The target was a luciferase domain-containing protein, or possibly one domain of it: MTLALRAMTQLAAWPDLSEARPSCGTGRALRSARDEIVHFHSDHEADLHLTARAIRRYEDHLRGATAVRMVPGSRWVTIRLDVDADIHLLLTLVSVALQSHQAWPAAGDTAPAECNEHRGASLPRTILSGS

The starting design was an 84-residue minibinder: MKEKEELEKAIEKFRKYMEKFMKRKDKGDDDEDEIDILLPFILKLLSVKRRKRRSGKHGSGGDEKTIIELARLFPKFLRRIFRN

Modelled complex:
């Protein structure tokens, strides 16, 4: 069983999370109410909708976490899943994300959920009309 | 050994913090304050386990076992916070 599948299996058992179709169109997603929280696009990474507030508040600690890749301008962080400890890191940060979404809901999530793997890939845009 | 006793004390201190966090019903700045304290601690512990794995050493010491146990407590704790 891959690390991503192990993480997803543990997270799906949480009462506030359920599997959903990712808005980006690829992979698997876990959702809390209307918020997509985690996307899995490979066996070795997870994208976490940590929110801009949580990223700003915990930036220094996130930068110190080797498995976390921060993406400038993104509300999502990418977490590498290379060892068992990375699963625990992901679960810990999912808990932070859920608290942030509940305490500070975005104004209806003003932008589409653009995870780090496929930003702008959720549907064809005008630039794809000629192909 | 002395290191094992100090690690067990750290686990108990962390467990007590998580218990206080679980008993709070009112949300707000206090919840973020507890996360502000606990998250850096957990991230540091997990980075130690990740680093030892990279060095090729087996995680046979009490430190690694304790880190795993603390990491497992955090998700269970937060399940008790979330409800419809």
């Amino acid at each position: 069983m891959t690390l991503a599948l192990r993480a997803m299996t543990q997270l799906a058992a949480w009462p506030d999370l359920s599997e959903a179709r990712p808005s980006c169109g690829t992979g698997r997603a876990l959702r809390s109410a209307r918020d997509e929280i985690v996307h899995f696009h490979s066996d070795h990474e997870a994208d976490l909708h940590l929110t801009a507030r949580a990223i700003r508040r915990y930036e220094d600690h996130l930068r110190g976490a080797t498995a976390v890749r921060m993406v400038p301008g993104s509300r999502w962080v990418t977490i590498r899943l290379d060892v068992d400890a990375d699963i625990h890191l992901l679960l810990t940060l999912v808990s932070v994300a859920l608290q942030s979404h509940q305490a500070w809901p975005a104004a209806g999530d003003t932008a589409p959920a653009e995870c780090n793997e496929h930003r702008g890939a959720s549907l064809p845009r005008t630039i794809l009309s000629g192909s | 050994m002395k290191e094992k006793e100090e690690l067990e004390k750290a686990i108990e201190k962390f467990r007590k913090y998580m218990e206080k966090f679980m008993k709070r019903k009112d949300k707000g700045d206090d919840d973020e304050d507890e996360i502000d304290i606990l998250l850096p601690f957990i991230l540091k512990l997990l980075s130690v386990k990740r680093r030892k794995r990279r060095s090729g050493k087996h995680g046979s010491g009490g430190d690694e076992k304790t880190i795993i146990e603390l990491a497992r407590l955090f998700p269970k704790f937060l399940r008790r916070i979330f409800r419809n």

The site was mostly helical. One stretch of the target presented Arg57, Tyr58 and His61, and another ran from Ala85 to Ala103, exposing nonpolar side chains such as Leu89, Leu91 and Val96 among polar ones such as Thr92, Ser95 and Gln99. Loops supplied Trp14 and the acidic Asp82. The binder lay against this surface with its second and third helices.

All the structures and effects on binding described here came from computation, not experiment. Each step made one or more substitutions in the current lead, the best design up to that point, and was judged against it.

The first step, P40I, ranked worse. The binder's Pro40, in the second helix, had rested against target His61, and with isoleucine there the binder could not be placed with confidence. Proline is usually awkward within a helix, but its compact ring or the backbone shape it imposes may have suited this spot.

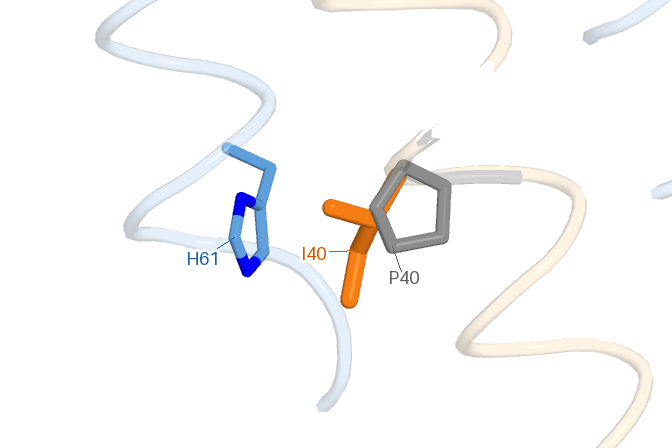
P40I near target His61, with the old side chain in gray, the new one in orange and target residues in blue. Dashes in these pictures mark polar contacts in a single prediction; the text counts only contacts that most of the models share.

With I35D, the modelled interaction got far weaker. Ile35, earlier in the same binder helix, had nestled against the target's Tyr58, Val96 and Gln99, while the aspartate variant had no reliable bound arrangement. Burying a carboxylate is costly, and this largely nonpolar patch probably offered little in return.

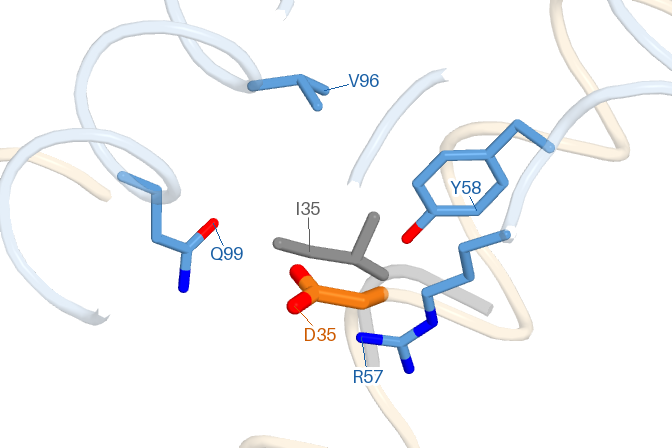
I35D with target Arg57, Tyr58, Val96 and Gln99.

F74Y/R79F, both in the third helix, ranked about level with the starting design. The binder's Phe74 had touched target Thr92, whereas tyrosine found no consistent partner. At binder position 79, arginine had lain against the target's Trp14 and Pro15, and phenylalanine met Ser95 instead. The changes may have offset each other, or neither may have mattered much.

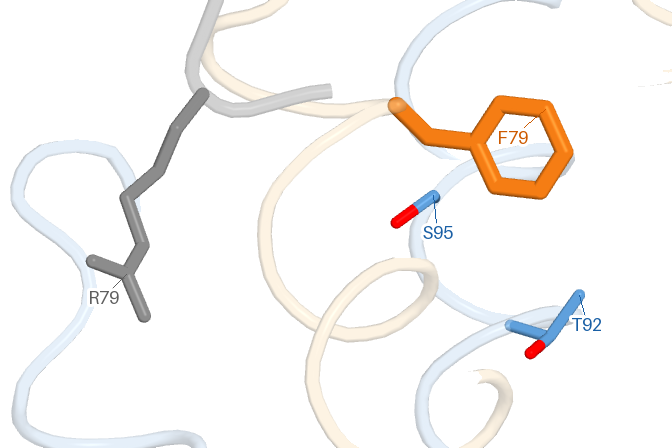
R79F with target Thr92 and Ser95, the old binder overlaid on the new pose.

P75V came out ahead in the prediction and became the current lead. Like the proline it replaced in the third helix, valine contacted the target's Trp14 and Leu91, and it also reached Thr92. Valine restores a backbone NH while staying small and nonpolar, which may have helped the helix settle.

The second helix adjusted too. The binder's Leu43 picked up target Leu89, its Leu46 picked up target Ala85, and its Ser47 hydrogen-bonded to the backbone of target Thr66. In exchange, binder Glu32 lost its salt bridge to target Arg53 and its packing against target Arg57, and binder Ile35 left target Tyr58.

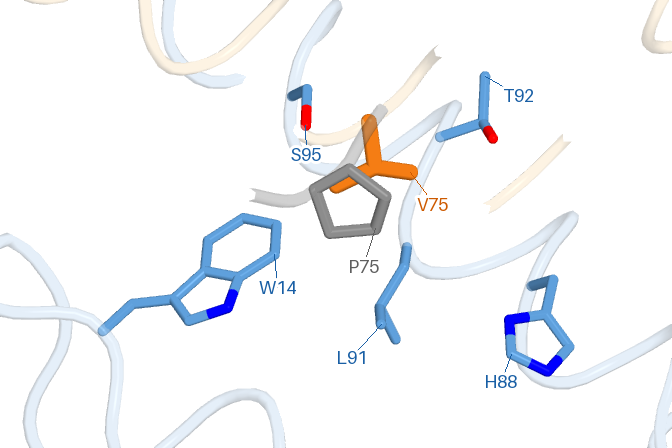
P75V with target Trp14, His88, Leu91, Thr92 and Ser95.

D36E left the modelled interface about as good as before, so the P75V design remained the lead. The binder's Asp36, in the second helix, had formed a salt bridge with target Arg57 and a hydrogen bond with target Tyr58. The longer glutamate kept only the salt bridge, suggesting that the charge mattered more than the exact reach.

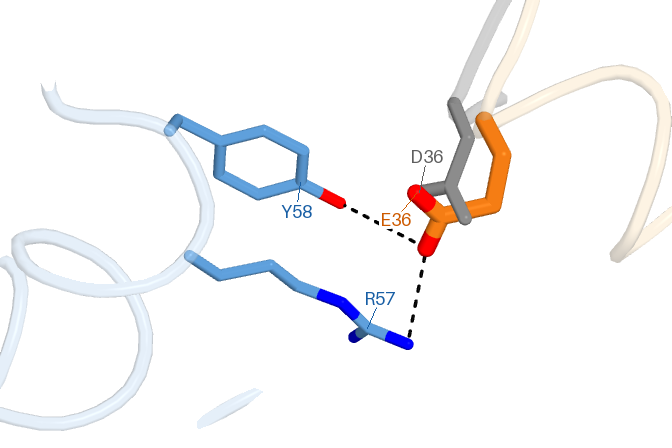
D36E with target Arg57 and Tyr58.

E32R also made little difference to the ranking and was not kept. In the lead, the binder's Glu32 only grazed the target's Arg57 and Gln99, and arginine made a hydrogen bond to Gln99. Since even a charge reversal was tolerated, this position probably lay at the forgiving edge of the interface.

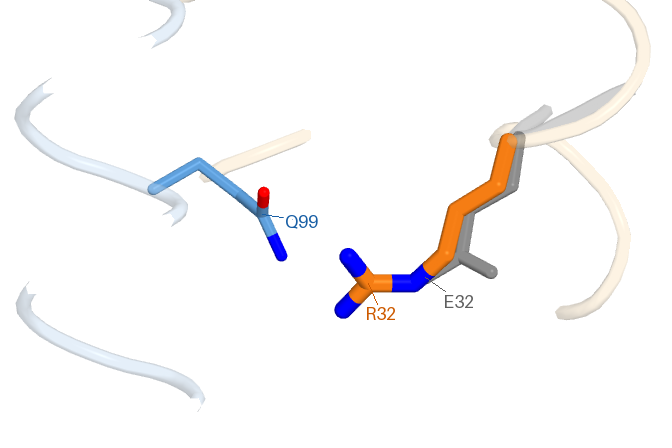
E32R with target Gln99.

The L78Y variant was expected to be a weaker binder. Leu78, in the binder's third helix, had sat against target Ser95, but tyrosine held no lasting contact and the binder shifted. Its Glu32 regained contacts with the target's Arg53 and Arg57, while its Val75 left target Thr92 and its Arg79 lost a salt bridge to target Asp16. A broad, rigid ring may have been too hard to accommodate between the helices.

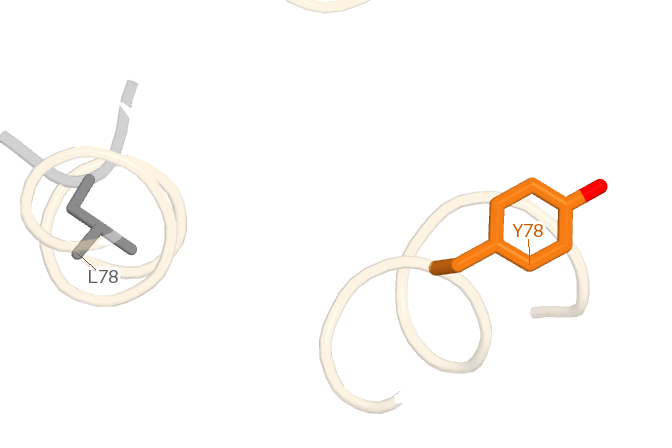
L78Y, with the old binder overlaid on the new pose and no target residue near enough to show.

S47K/V75P came out behind in the prediction. Lysine at binder position 47 merely brushed the target's Gly64 and Thr66, giving up serine's hydrogen bond. The restored proline made none of valine's contacts with target Trp14, Leu91 and Thr92. The binder moved, and its Leu43 and Leu46 lost the contacts gained with P75V. This fitted the earlier preference for valine, though the lysine may have contributed.

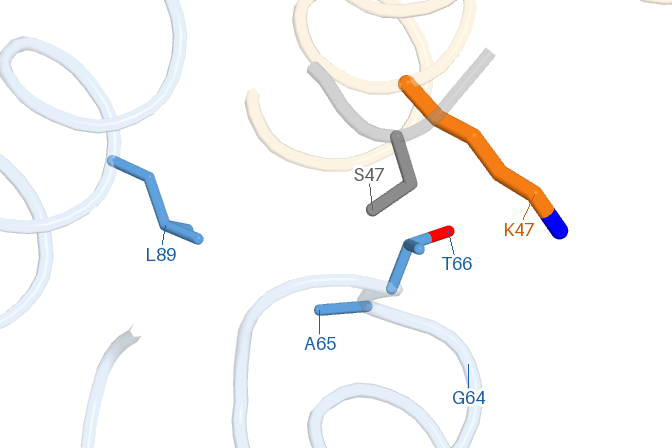
S47K with target Gly64, Ala65, Thr66 and Leu89.

The modelled interface deteriorated with P40D/I68V. Aspartate at binder position 40 still lay against target His61, but in the third helix the shorter Val68 no longer reached target His88 as isoleucine had. The hydrogen bonds from binder Asp36 to target Tyr58 and from binder Ser47 to target Thr66 also disappeared. Either the new charge or the lost bulk could have been responsible.

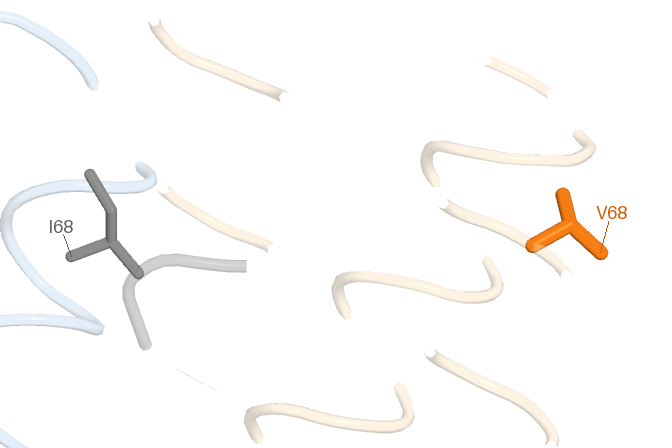
I68V, with the old binder overlaid on the new pose and no target residue close enough to draw.

L43Y/K49R ranked far worse and gave no trustworthy model of the complex. The binder's Leu43 had fitted among the target's His61, Leu89 and Leu93, while its Lys49 had only skimmed target Val83 and Ala85. Forcing tyrosine into a leucine-sized space seemed a likelier cause than exchanging one peripheral positive charge for another, but the pair could not establish that.

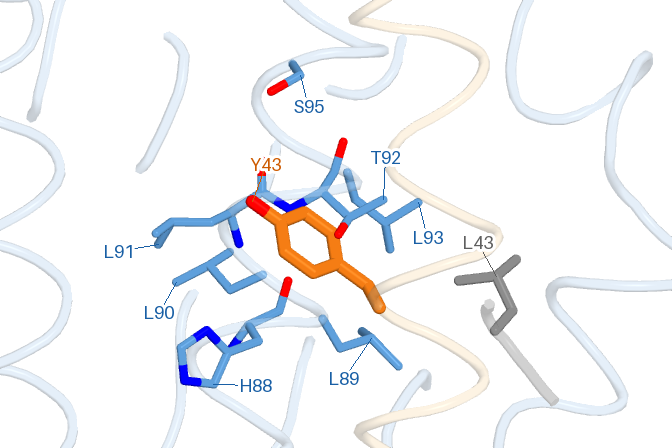
L43Y with target residues including Leu89, Thr92 and Leu93, the variant overlaid on the earlier design's pose.

L43H was likewise expected to be a far weaker binder. Where leucine had met the target's His61, Leu89 and Leu93, histidine left the binder without a dependable placement. This single substitution showed that position 43 was sensitive in its own right. Histidine and tyrosine both bring flat rings with polar atoms, which probably matched this greasy recess poorly.

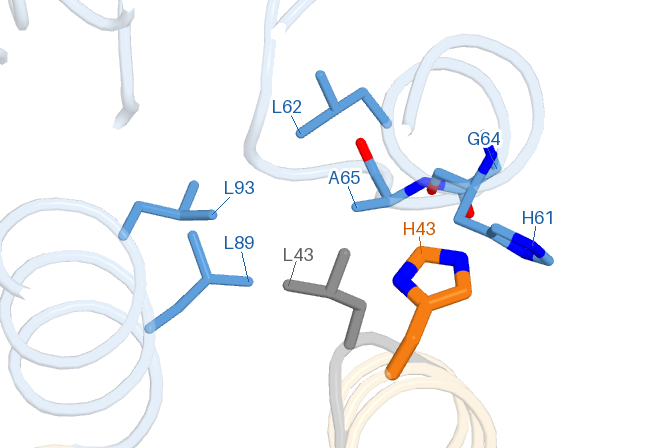
L43H with target residues including His61, Leu89 and Leu93, the variant overlaid on the earlier design's pose.

For L46F/I68L, the modelled interaction got much weaker. The binder's Phe46 touched the same target residues as leucine had, Ala85, His88 and Leu89, and its Leu68 still met target His88. Elsewhere, binder Leu43 lost target Leu89 and binder Phe82 lost target Ser95, while binder Ile35 gained target Tyr58 and Gln99. These mixed changes did not explain so large a drop.

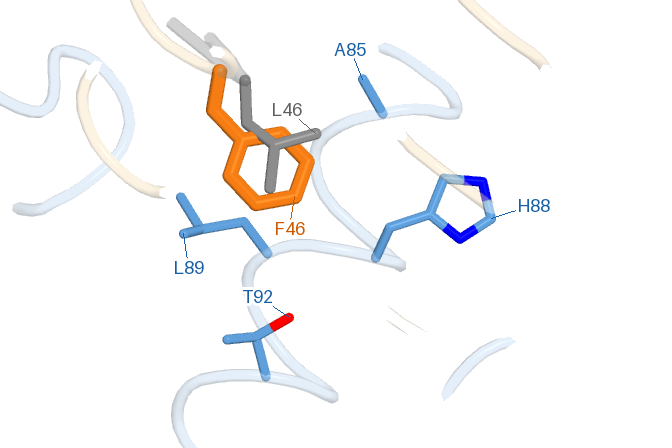
L46F with target Ala85, His88, Leu89 and Thr92.

V75W fell behind the current lead in the prediction. Valine had tucked against the target's Trp14, Leu91 and Thr92, but tryptophan found no stable contact. The binder slid, separating its Leu46 from target Ala85 and breaking the hydrogen bond made by its Ser47. Together with the proline results, this suggested a spot suited to a small nonpolar residue with an ordinary backbone.

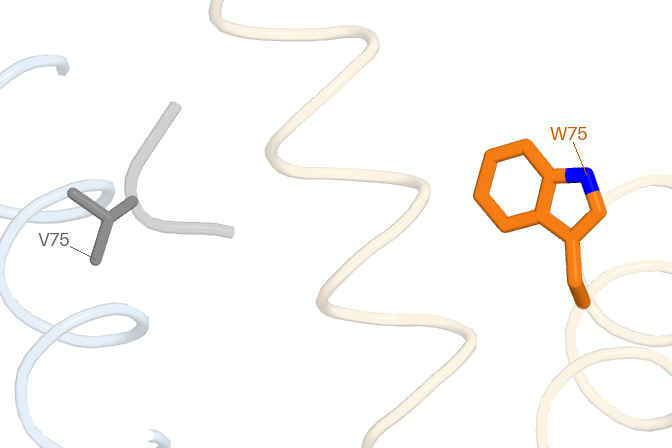
V75W, with the old binder overlaid on the new pose and no target residue within drawing range.

I68T/R79H ranked worse. Threonine at binder position 68 stayed against target His88, though it offered less nonpolar surface. Histidine at binder position 79 stayed against target Trp14 but lacked arginine's salt bridge to Asp16. That loss may have mattered, but arginine had earlier been replaced without net harm in F74Y/R79F, so the threonine was also a plausible cause.

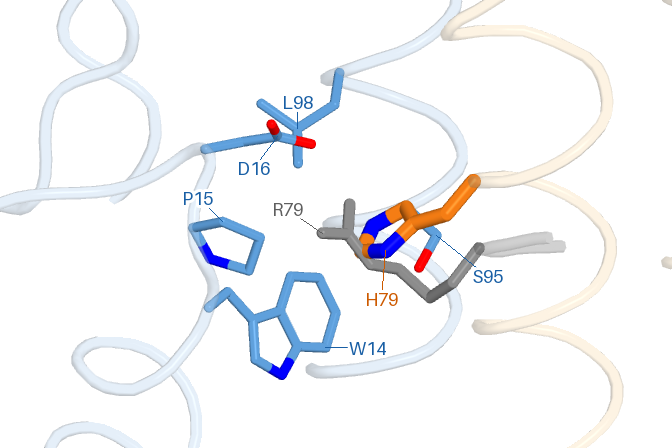
R79H with target Trp14, Pro15, Asp16, Ser95 and Leu98.

With L39Y/R50W, the modelled interface deteriorated sharply and no convincing bound structure emerged. Both positions were in the binder's second helix. Leu39 had packed against the target's Tyr58 and Val96, and Arg50 had formed salt bridges with the target's Asp82 and Asp86, despite the like charge of target Arg80 nearby. Tyrosine may have crowded the first patch, and tryptophan could not pair with the acids, but their effects were not separated.

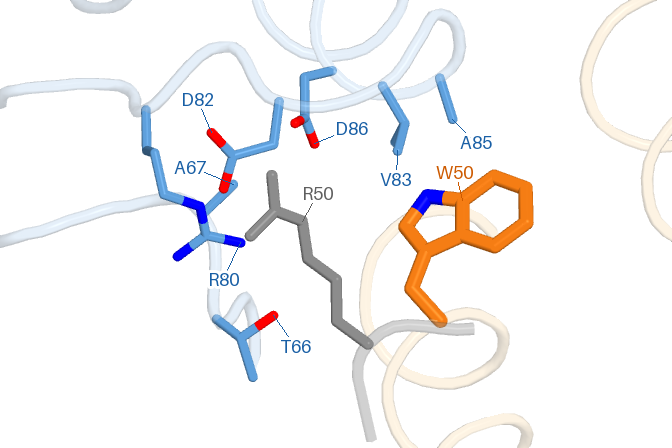
R50W with target residues including Arg80, Asp82, Val83 and Asp86.

L78M/N84L came out far ahead in the prediction and became the current lead. Leucine at binder position 78 had touched only target Ser95, whereas methionine extended to Val96 and Gln99 as well. At the binder's C-terminal end, Asn84 had had no regular partner, but leucine settled against the target's Ser95, Leu98 and Gln99.

The binder's Glu32 and Ile35 also engaged target Gln99, and Ile35 returned to target Tyr58, although the contacts that P75V had added with target Ala85, Leu89 and Thr92 were lost. A flexible methionine may have followed the surface where tyrosine could not, and the new leucine probably buried extra nonpolar area. Neither was tried alone, so the gain belonged to the pair.

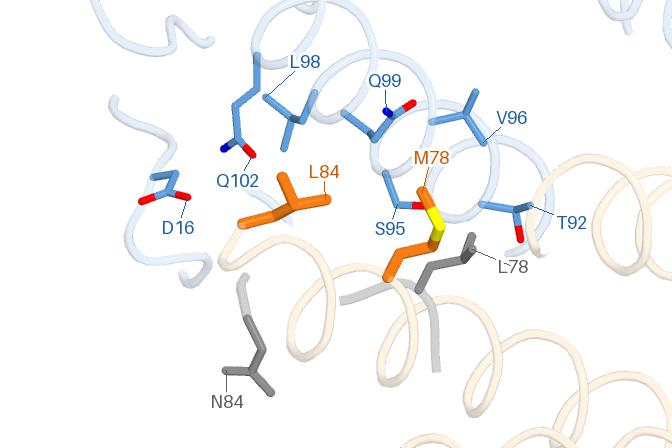
L78M/N84L with target residues including Ser95, Val96, Leu98 and Gln99.

The best design overall carried P75V/L78M/N84L. It ranked far better than the start, and its predicted interface was a confident one: MKEKEELEKAIEKFRKYMEKFMKRKDKGDDDEDEIDILLPFILKLLSVKRRKRRSGKHGSGGDEKTIIELARLFVKFMRRIFRL

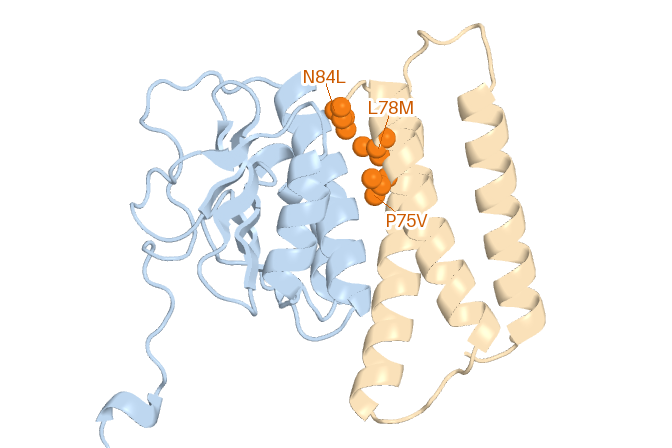
The whole final complex, with the target in pale blue, the binder in pale orange and side chains that differ from the start as orange spheres.

Against this target, the predictions favored a nonpolar face on the binder's second helix: Ile35 and Leu39 by target Tyr58, Pro40 and Leu43 by target His61, and Leu46 by target His88 and Leu89. The evidence was most direct at positions 35, 40 and 43. Charged residues flanked that face, with either acid at binder position 36 facing target Arg57, and binder Arg50, never changed alone, facing target Asp82 and Asp86.

On the third helix and tail, the predictions favored a small valine at binder position 75 against target Trp14 and Leu91, and Met78 together with Leu84 covering the target from Ser95 to Gln99. Every variant that replaced the binder's Ile68, beside target His88, ranked lower, though each carried another substitution. The things to avoid were a negative charge at binder position 35, polar rings at 43 and bulky aromatics at 75 or 78, with more tentative warnings against aromatics at 39, 46 and 50.